# Editing an antibody Fv against a HicB-like antitoxin

The target is a bacterial protein containing a HicB-like antitoxin domain. Its binding site combines a helical face, bearing both acidic and hydrophobic side chains, with neighbouring loops and a short stretch of strand.

Target sequence: MKRKKKIKKNIFNYTVIFEPAKEGGFIIHVPALPGCHTQGETLDEAYQMAQDAIYGYIKTLQQMRKEVPIEVGDSIVARIPVKI

Starting Fv: VH: QVQLVQSGAEVKKPGASVKVSCKASGYTFTYSIISWVRQAPGQGIEWMGWINPGNGKTNYAQKVQGRVTMTTDRSTSTAYMDLRSLRSDDTAVYYCARYDYYKILGRLYQPSLAVWGQGTTVTVSS VL: DVVMTQSPLSLPVTLGQPASISCRSSQSLVDEFGFNVLNWFQQRPGQSPRRLIYKASTRASGVPDRFSGSGSGTDFTLKISRVEAEDVGFYYCMQGLQGSNTFGGGTKVEIK

This is the structural model for those sequences.
Amino acid sequence: MKRKKKIKKNIFNYTVIFEPAKEGGFIIHVPALPGCHTQGETLDEAYQMAQDAIYGYIKTLQQMRKEVPIEVGDSIVARIPVKI
Amino acid sequence: QVQLVQSGAEVKKPGASVKVSCKASGYTFTYSIISWVRQAPGQGIEWMGWINPGNGKTNYAQKVQGRVTMTTDRSTSTAYMDLRSLRSDDTAVYYCARYDYYKILGRLYQPSLAVWGQGTTVTVSS
Amino acid sequence: DVVMTQSPLSLPVTLGQPASISCRSSQSLVDEFGFNVLNWFQQRPGQSPRRLIYKASTRASGVPDRFSGSGSGTDFTLKISRVEAEDVGFYYCMQGLQGSNTFGGGTKVEIK
Repeated sequence: MKRKKKIKKNIFNYTVIFEPAKEGGFIIHVPALPGCHTQGETLDEAYQMAQDAIYGYIKTLQQMRKEVPIEVGDSIVARIPVKI
Repeated sequence: QVQLVQSGAEVKKPGASVKVSCKASGYTFTYSIISWVRQAPGQGIEWMGWINPGNGKTNYAQKVQGRVTMTTDRSTSTAYMDLRSLRSDDTAVYYCARYDYYKILGRLYQPSLAVWGQGTTVTVSS
Repeated sequence: DVVMTQSPLSLPVTLGQPASISCRSSQSLVDEFGFNVLNWFQQRPGQSPRRLIYKASTRASGVPDRFSGSGSGTDFTLKISRVEAEDVGFYYCMQGLQGSNTFGGGTKVEIK
């Protein structure tokens, strides 16, 4: 069986998308971690909340003995116009 | 900006009721629990209870159990605290406050009270 | 139920000097992720409380770096490295781990 587990004492990097909320603040999206959601009132708060949410997500997967998703680092985020 | 805007000051007689409103903006109203606390003149902060706007569940402090009802109106993003059978020792500034959250695989976590309303002074005097 | 004990109740301090406020909980405040779910709030005279510190040591946005939090489990400390005139007011710790909020009794910081 091929081993894909990358859980070590290293720092893992995840792509985070900061979506401005309707009346202020930022909603957090983490593409590699489905079901990981948070937000913050400022960008700095949103960054900290994202770190906490990602940490908790990884700990939950470890407690469930499930594989932790790892980003390979070549993701591209783009805005694509669509004519309707 | 996330804001909690409360209704204005109230003067009541003993035995009456008061209903304080707390209008939320700048976040998804149903995702965060609203906590209600009060502060009597010269005193510390006393927790009264919370309401989850997402499912309507409430949790009331034992001191006010039976006299308090907390409700929400999702269409106006407003939380309400109704305190009945008022006594002089209910004189206080009443605050609503919103929890932070993160949601992990469907579970909601609320680590702190991030945003506070401006307060509503309720005076109970004969 | 969690009991939160703050000391001192009153803290007169000289401008520019450090201040230290203690908070003790009757139960551990460590959650399932290892976070200490302990908050510090500042209430200036005539104002609503504002969050200073959450998770025992994380400064909220816009809070000056002269405020720091430390401690874990049941024993926590808020420090002001150099007290300024605007720091006058009340300070409260609060536990957020249980399904209810429990506040410490408060500490009045004043300039002597």

Residues are numbered sequentially along each chain, without an antibody numbering scheme. All structures and binding effects described here come from computation, and none is measured.

## 1. Heavy-chain G26L and light-chain K55G

In the starting design, heavy-chain G26 grazes target E23 and G24, while light-chain K55 forms a salt bridge with target D52. Predicted affinity is far lower after the edits, so the start remains the running best. The variant cannot be placed reliably on the target. Losing the charge pair is a plausible cause, although leucine may also strain a backbone suited to glycine.

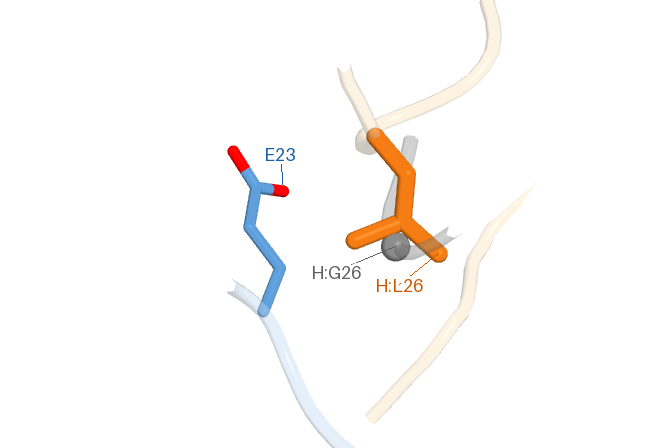
Heavy-chain G26L near target E23, overlaid on the earlier pose, with the old side chain gray, the new one orange and the target blue. Throughout, dashed lines are the polar contacts of just the one model drawn; the description keeps to bonds found in a majority of the models.

## 2. Heavy-chain D100S/Y102F

In heavy-chain CDR-H3, D100 rests against target M49, and Y102 against target M49, D52 and A53. The pair is predicted to improve binding and is carried forward. Heavy-chain F102 keeps those partners and adds target T38, while heavy-chain S100 only brushes M49. Nearby, heavy-chain S32 gains a hydrogen bond to target Q39, and heavy-chain Y101 loses some packing. Shedding a carboxylate and a hydroxyl may suit this acidic, partly nonpolar surface.

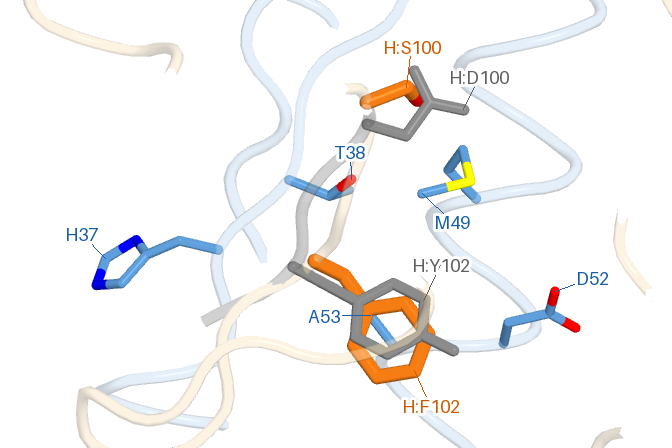
Heavy-chain D100S/Y102F with target H37, T38, M49, D52 and A53.

## 3. Heavy-chain R98K/K103F

Heavy-chain R98 makes a salt bridge with target E41, and heavy-chain K103 shares a backbone hydrogen bond with target H37. These edits are expected to hurt and are dropped. Both interactions survive, so the contacts do not explain the decline.

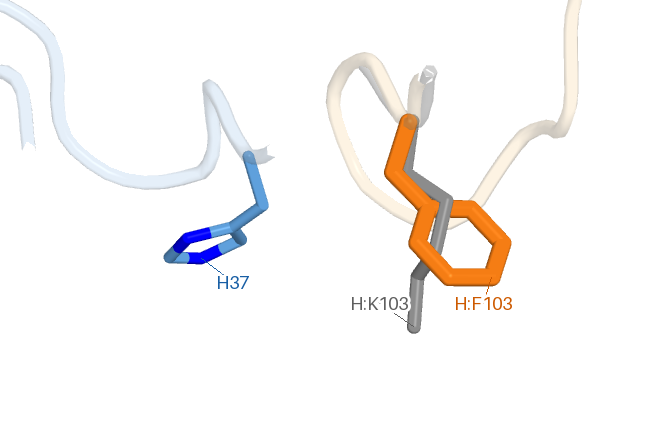
Heavy-chain K103F beside target H37.

## 4. Heavy-chain Y101K and light-chain F35Q/Y54K

Heavy-chain Y101 has a backbone hydrogen bond to target T38. Light-chain F35 lies against target D52 and Y55, and light-chain Y54 hydrogen-bonds to target Q48. The combination is predicted to impair binding severely, and the running best stands. No dependable complex emerges, perhaps because flexible polar side chains cannot supply the shape of three aromatic rings.

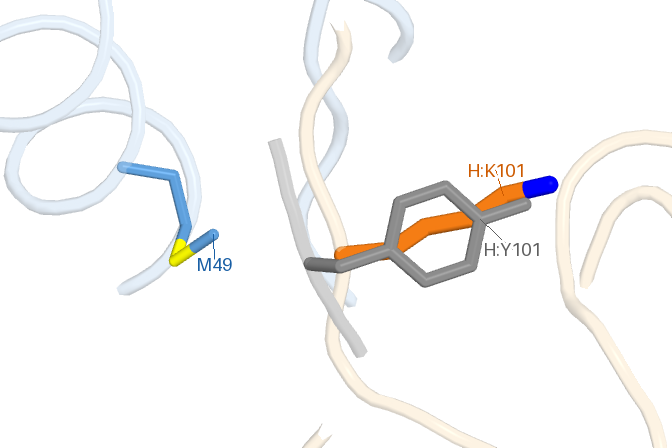
Heavy-chain Y101K near target M49.

## 5. Heavy-chain Y101P/I104M

This step alters heavy-chain Y101, with its backbone bond to target T38, and heavy-chain I104, which sits on target G56 and Y57. Predicted affinity is much lower, and neither edit is kept. The binding geometry becomes uncertain. Proline lacks an amide hydrogen and restricts the backbone, so it could distort CDR-H3, though methionine may also fit poorly.

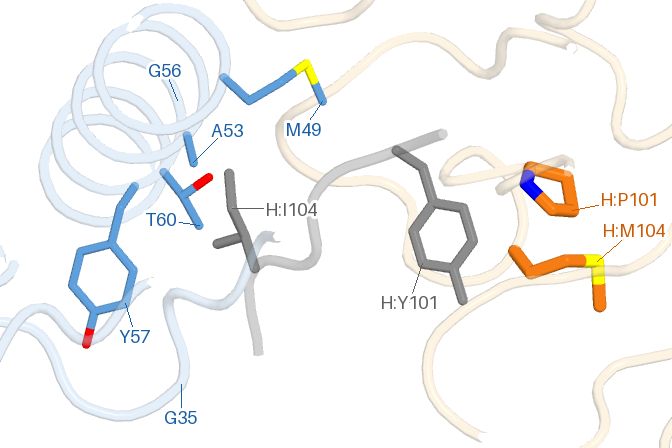
Heavy-chain Y101P/I104M overlaid on the earlier pose, near target M49, G56 and Y57.

## 6. Heavy-chain R98K and light-chain F35Y

Heavy-chain R98 pairs with target E41, while light-chain F35 covers target D52 and Y55. The edits are expected to hurt greatly and are discarded. The Fv has no well-defined placement. Because lysine preserves the salt bridge in step 3, suspicion falls on the added tyrosine hydroxyl near target D52, but its effect is not isolated.

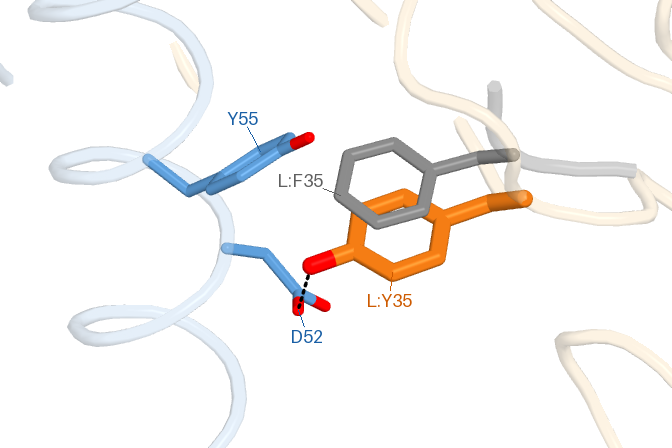
Light-chain F35Y with target D52 and Y55.

## 7. Heavy-chain S100T/I104L

Heavy-chain S100 lightly touches target M49, and heavy-chain I104 contacts target G56 and Y57. Predicted affinity is lower, leaving the running best unchanged. The threonine skims target E41, and the leucine adds target C36, but neighbouring heavy-chain L105 loses its contact with target Y57. Moving a side-chain branch may disturb how the loop sits on the helix.

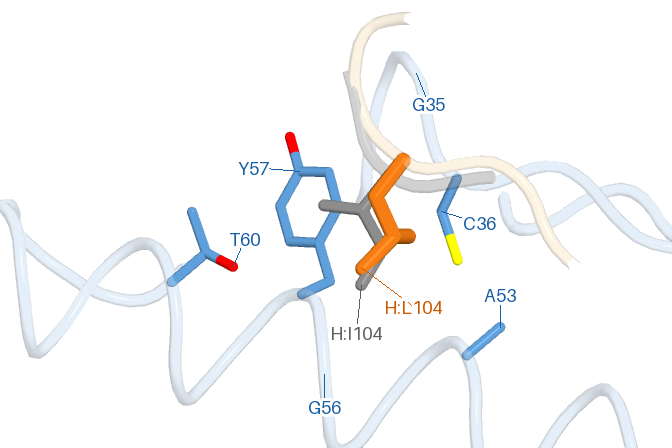
Heavy-chain I104L among target C36, G56, Y57 and T60.

## 8. Light-chain F33W/F35Y

Both rings lie along the target helix, light-chain F33 on Y55, G56 and K59, and light-chain F35 on D52 and Y55. Enlarging them is predicted to impair binding sharply, so both phenylalanines stay. The modelled complex is unreliable, as in step 6, which shares F35Y. This patch may have little room for extra bulk or polarity.

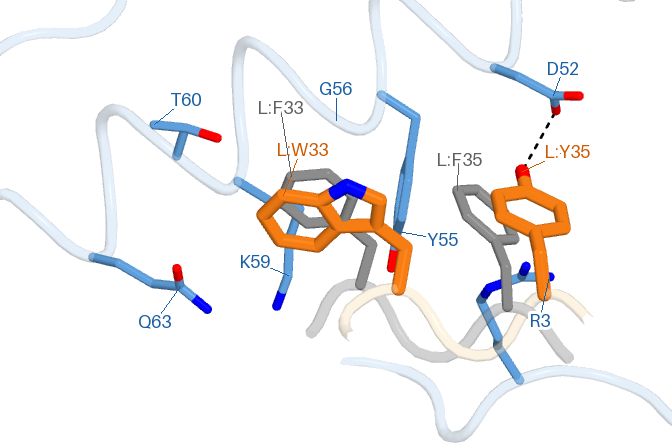
Light-chain F33W/F35Y facing target D52, Y55, G56 and K59.

## 9. Light-chain F33K/Y54D

Charged residues replace light-chain F33, which touches target Y55, G56 and K59, and light-chain Y54, which bonds to target Q48. Predicted affinity is far lower, and the variant is set aside. There is no trustworthy structure to inspect, but repulsion is conceivable: the lysine would lie near target K59, and the aspartate near an acidic stretch of helix.

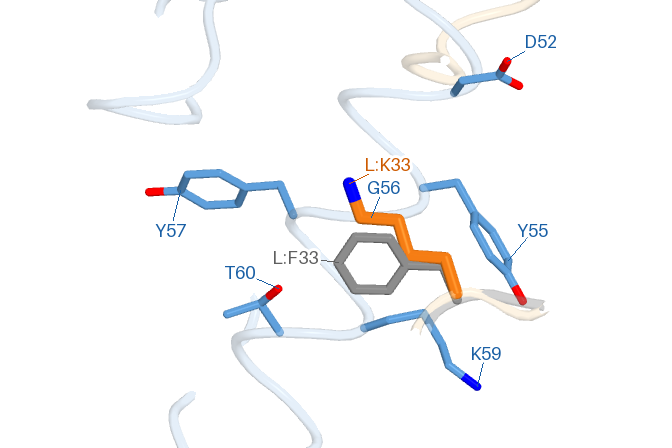
Light-chain F33K overlaid on the earlier pose, near target Y55, G56 and K59.

## 10. Heavy-chain Y31F and light-chain S61Q

Heavy-chain Y31 leans on target I27, and light-chain S61 just reaches target T42. Predicted affinity is essentially unchanged, and the edits are not adopted. Both contacts persist, suggesting that the tyrosine hydroxyl and the peripheral serine matter little.

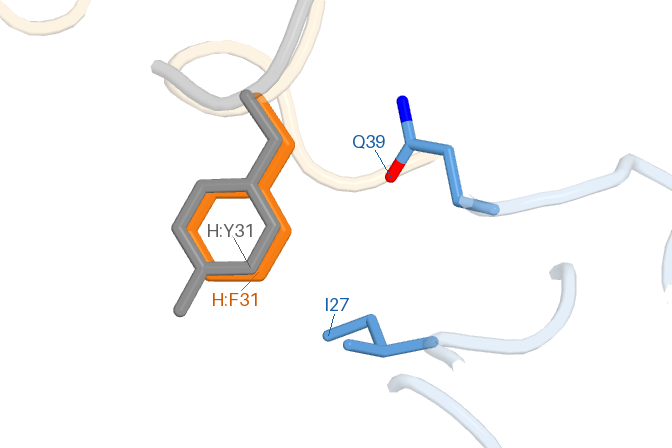
Heavy-chain Y31F with target I27 and Q39.

## 11. Heavy-chain T28A/S32L

Heavy-chain T28 grazes target A21 and I27, while heavy-chain S32 hydrogen-bonds to target Q39. The edits are expected to help, and this variant becomes the running best. The alanine makes no steady contact, and the leucine packs against Q39. That glutamine gains hydrogen bonds with heavy-chain S100 and the heavy-chain Y101 backbone, although heavy-chain V2 loses contact with target E41. The benefit may come from enclosing Q39 while CDR-H3 satisfies its polar groups.

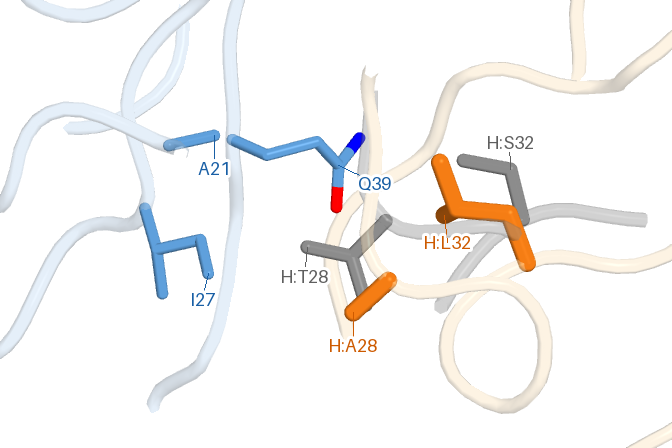
Heavy-chain T28A/S32L with target A21, I27 and Q39.

## 12. Heavy-chain L105F/P111L

Heavy-chain L105 shares a backbone hydrogen bond with target G35 and touches target Y57, whereas heavy-chain P111 has no consistent target partner. Predicted affinity is higher, and both edits are retained. The phenylalanine preserves the bond and spreads across target G35, Y57, T60 and L61, while the new leucine stays clear of the target. Broader hydrophobic coverage probably outweighs the contacts that heavy-chain L32 and S100 lose with target Q39, though removing proline could also contribute.

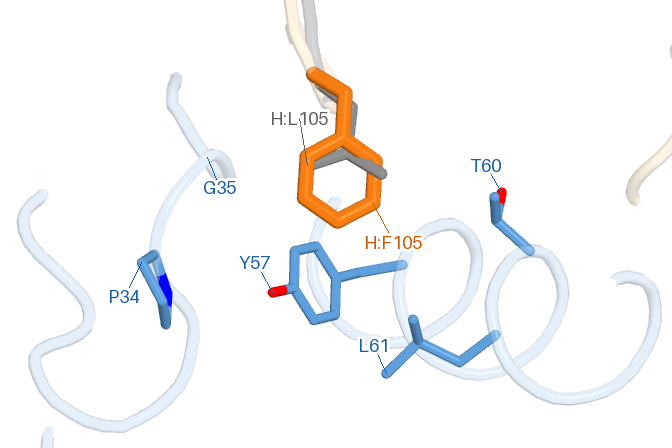
Heavy-chain L105F with target P34, G35, Y57, T60 and L61.

## 13. Heavy-chain I104L and light-chain F33M

Heavy-chain I104 now meets target G56, Y57 and T60, and light-chain F33 meets target Y55, G56 and K59. This pair is expected to hurt substantially and is rejected. The leucine trades T60 for target C36, the methionine holds only G56, and heavy-chain F105 loses its packing against target G35. Thinner coverage of the helix seems to outweigh new contacts with target Q39 and Q48.

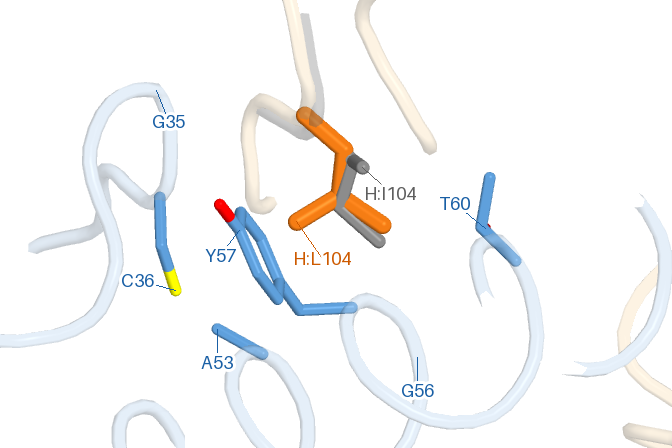
Heavy-chain I104L beside target G35, C36, G56, Y57 and T60.

## 14. Light-chain K55H/T58Y

Light-chain K55 forms its salt bridge with target D52, and light-chain T58 brushes target Q48. The edits are predicted to impair binding, so the running best holds. The tyrosine reaches target Y55, but the histidine makes no lasting contact. Being shorter and mostly neutral, histidine probably gives up more than the new ring recovers.

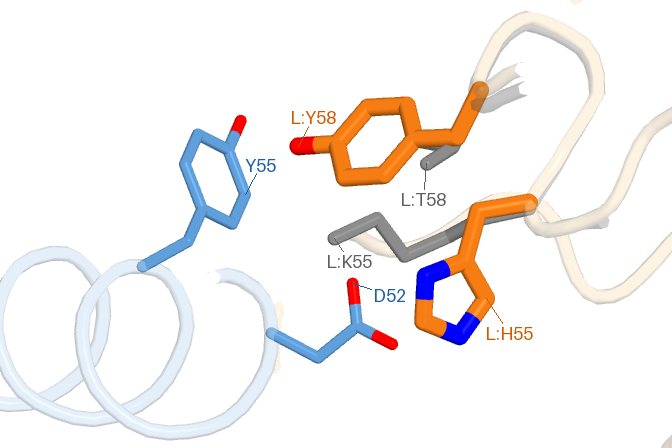
Light-chain K55H/T58Y near target D52 and Y55, with the earlier binder overlaid on the new pose.

## 15. Heavy-chain I104Q and light-chain F35W

Heavy-chain I104 nestles against target G56, Y57 and T60, and light-chain F35 against target D52 and Y55. With both replaced, predicted affinity is much lower, and the edits are abandoned. The resulting arrangement is uncertain. A polar amide in a nonpolar patch, an oversized ring, or both could be responsible.

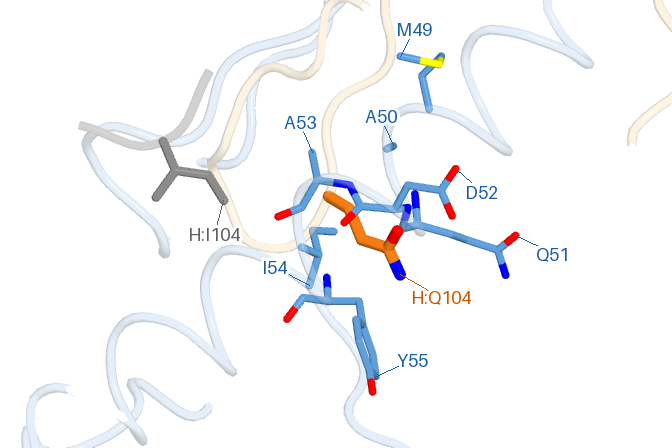
Heavy-chain I104Q overlaid on the earlier pose, with target residues M49 to Y55.

## 16. Heavy-chain N55D/Q110L and light-chain V37L

Heavy-chain Q110 hydrogen-bonds to target D52, while heavy-chain N55 and light-chain V37 have no stable target contacts. The three edits are predicted to improve binding and enter the running best. None of the new side chains engages the target steadily. Heavy-chain Y27 gains packing with target Q39, and heavy-chain F102 loses it with target M49. These contacts offer no clear explanation, so the effect may be indirect.

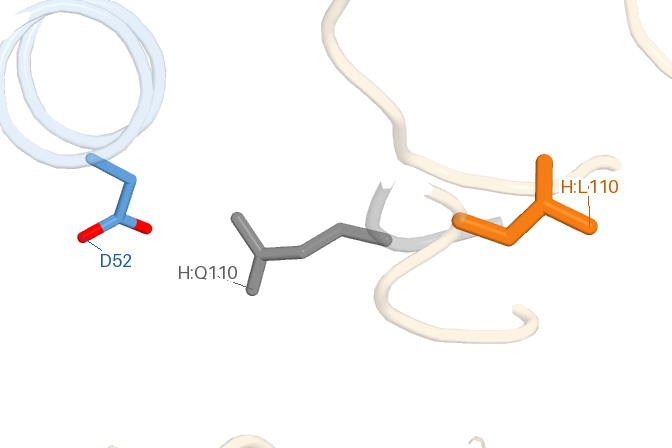
Heavy-chain Q110L near target D52.

## 17. Heavy-chain S100F/F102M/I104S

Heavy-chain S100 contacts target M49, heavy-chain F102 contacts target D52 and A53, and heavy-chain I104 contacts target G56, Y57 and T60. Changing all three is expected to hurt badly, and the variant is dropped. Its position on the target is unresolved. Adding bulk at one site while removing a ring and a branched hydrophobe at the others likely spoils the loop's fit.

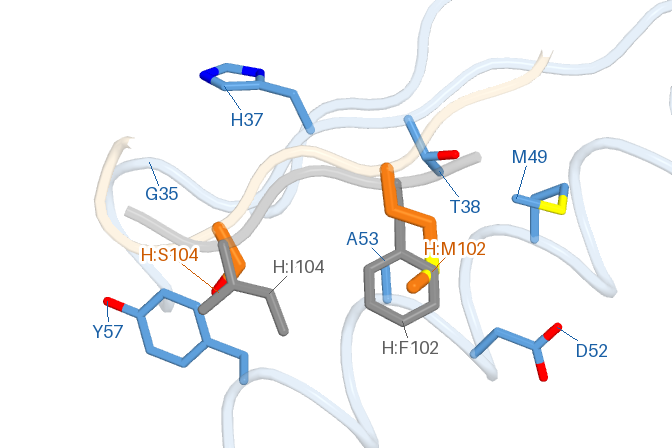
Heavy-chain F102M/I104S with target M49, D52, A53 and Y57.

## The final design

The design from step 16 is the best overall, with a confidently modelled interface and far higher predicted affinity than the start. It carries heavy-chain T28A/S32L/N55D/D100S/Y102F/L105F/Q110L/P111L and light-chain V37L.

Final Fv: VH: QVQLVQSGAEVKKPGASVKVSCKASGYAFTYLIISWVRQAPGQGIEWMGWINPGDGKTNYAQKVQGRVTMTTDRSTSTAYMDLRSLRSDDTAVYYCARYSYFKIFGRLYLLSLAVWGQGTTVTVSS VL: DVVMTQSPLSLPVTLGQPASISCRSSQSLVDEFGFNLLNWFQQRPGQSPRRLIYKASTRASGVPDRFSGSGSGTDFTLKISRVEAEDVGFYYCMQGLQGSNTFGGGTKVEIK

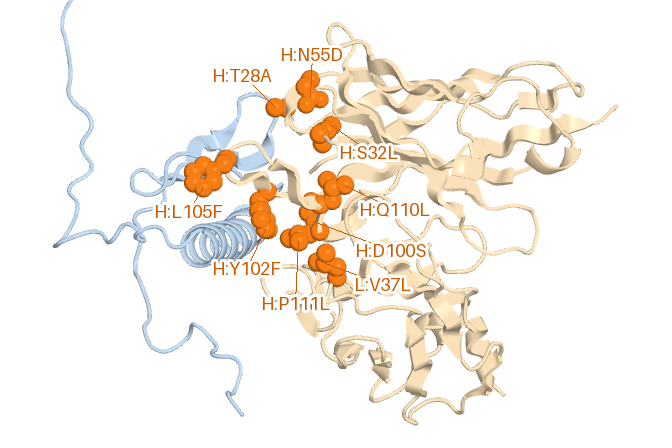
The final complex, with the target pale blue, the binder pale orange and side chains that differ from the start as orange spheres.

## What the target wants from a binder

The predictions favor a CDR-H3 that hydrogen-bonds to the target loop from G35 to Q39 through the backbone of heavy-chain Y101, K103 and F105, while laying hydrophobic side chains on the helix. Heavy-chain F102 covers target D52 and A53, branched I104 fits over target G56, and aromatic F105 reaches target Y57, T60 and L61. In the final model, heavy-chain L111 and the small, neutral S100 both meet target M49.

Around this core, the models favor phenylalanines at light-chain 33 and 35 beside target Y55, and light-chain Y54 bonded to target Q48. They also favor positive charges facing the target's acids: heavy-chain R98 with E41 and E45, and light-chain K55 with D52.

Designs fare worse in prediction when they lose that light-chain salt bridge, replace heavy-chain Y101 or I104, or alter either light-chain phenylalanine, even conservatively. Since every step combines edits, these preferences for individual positions remain inferences.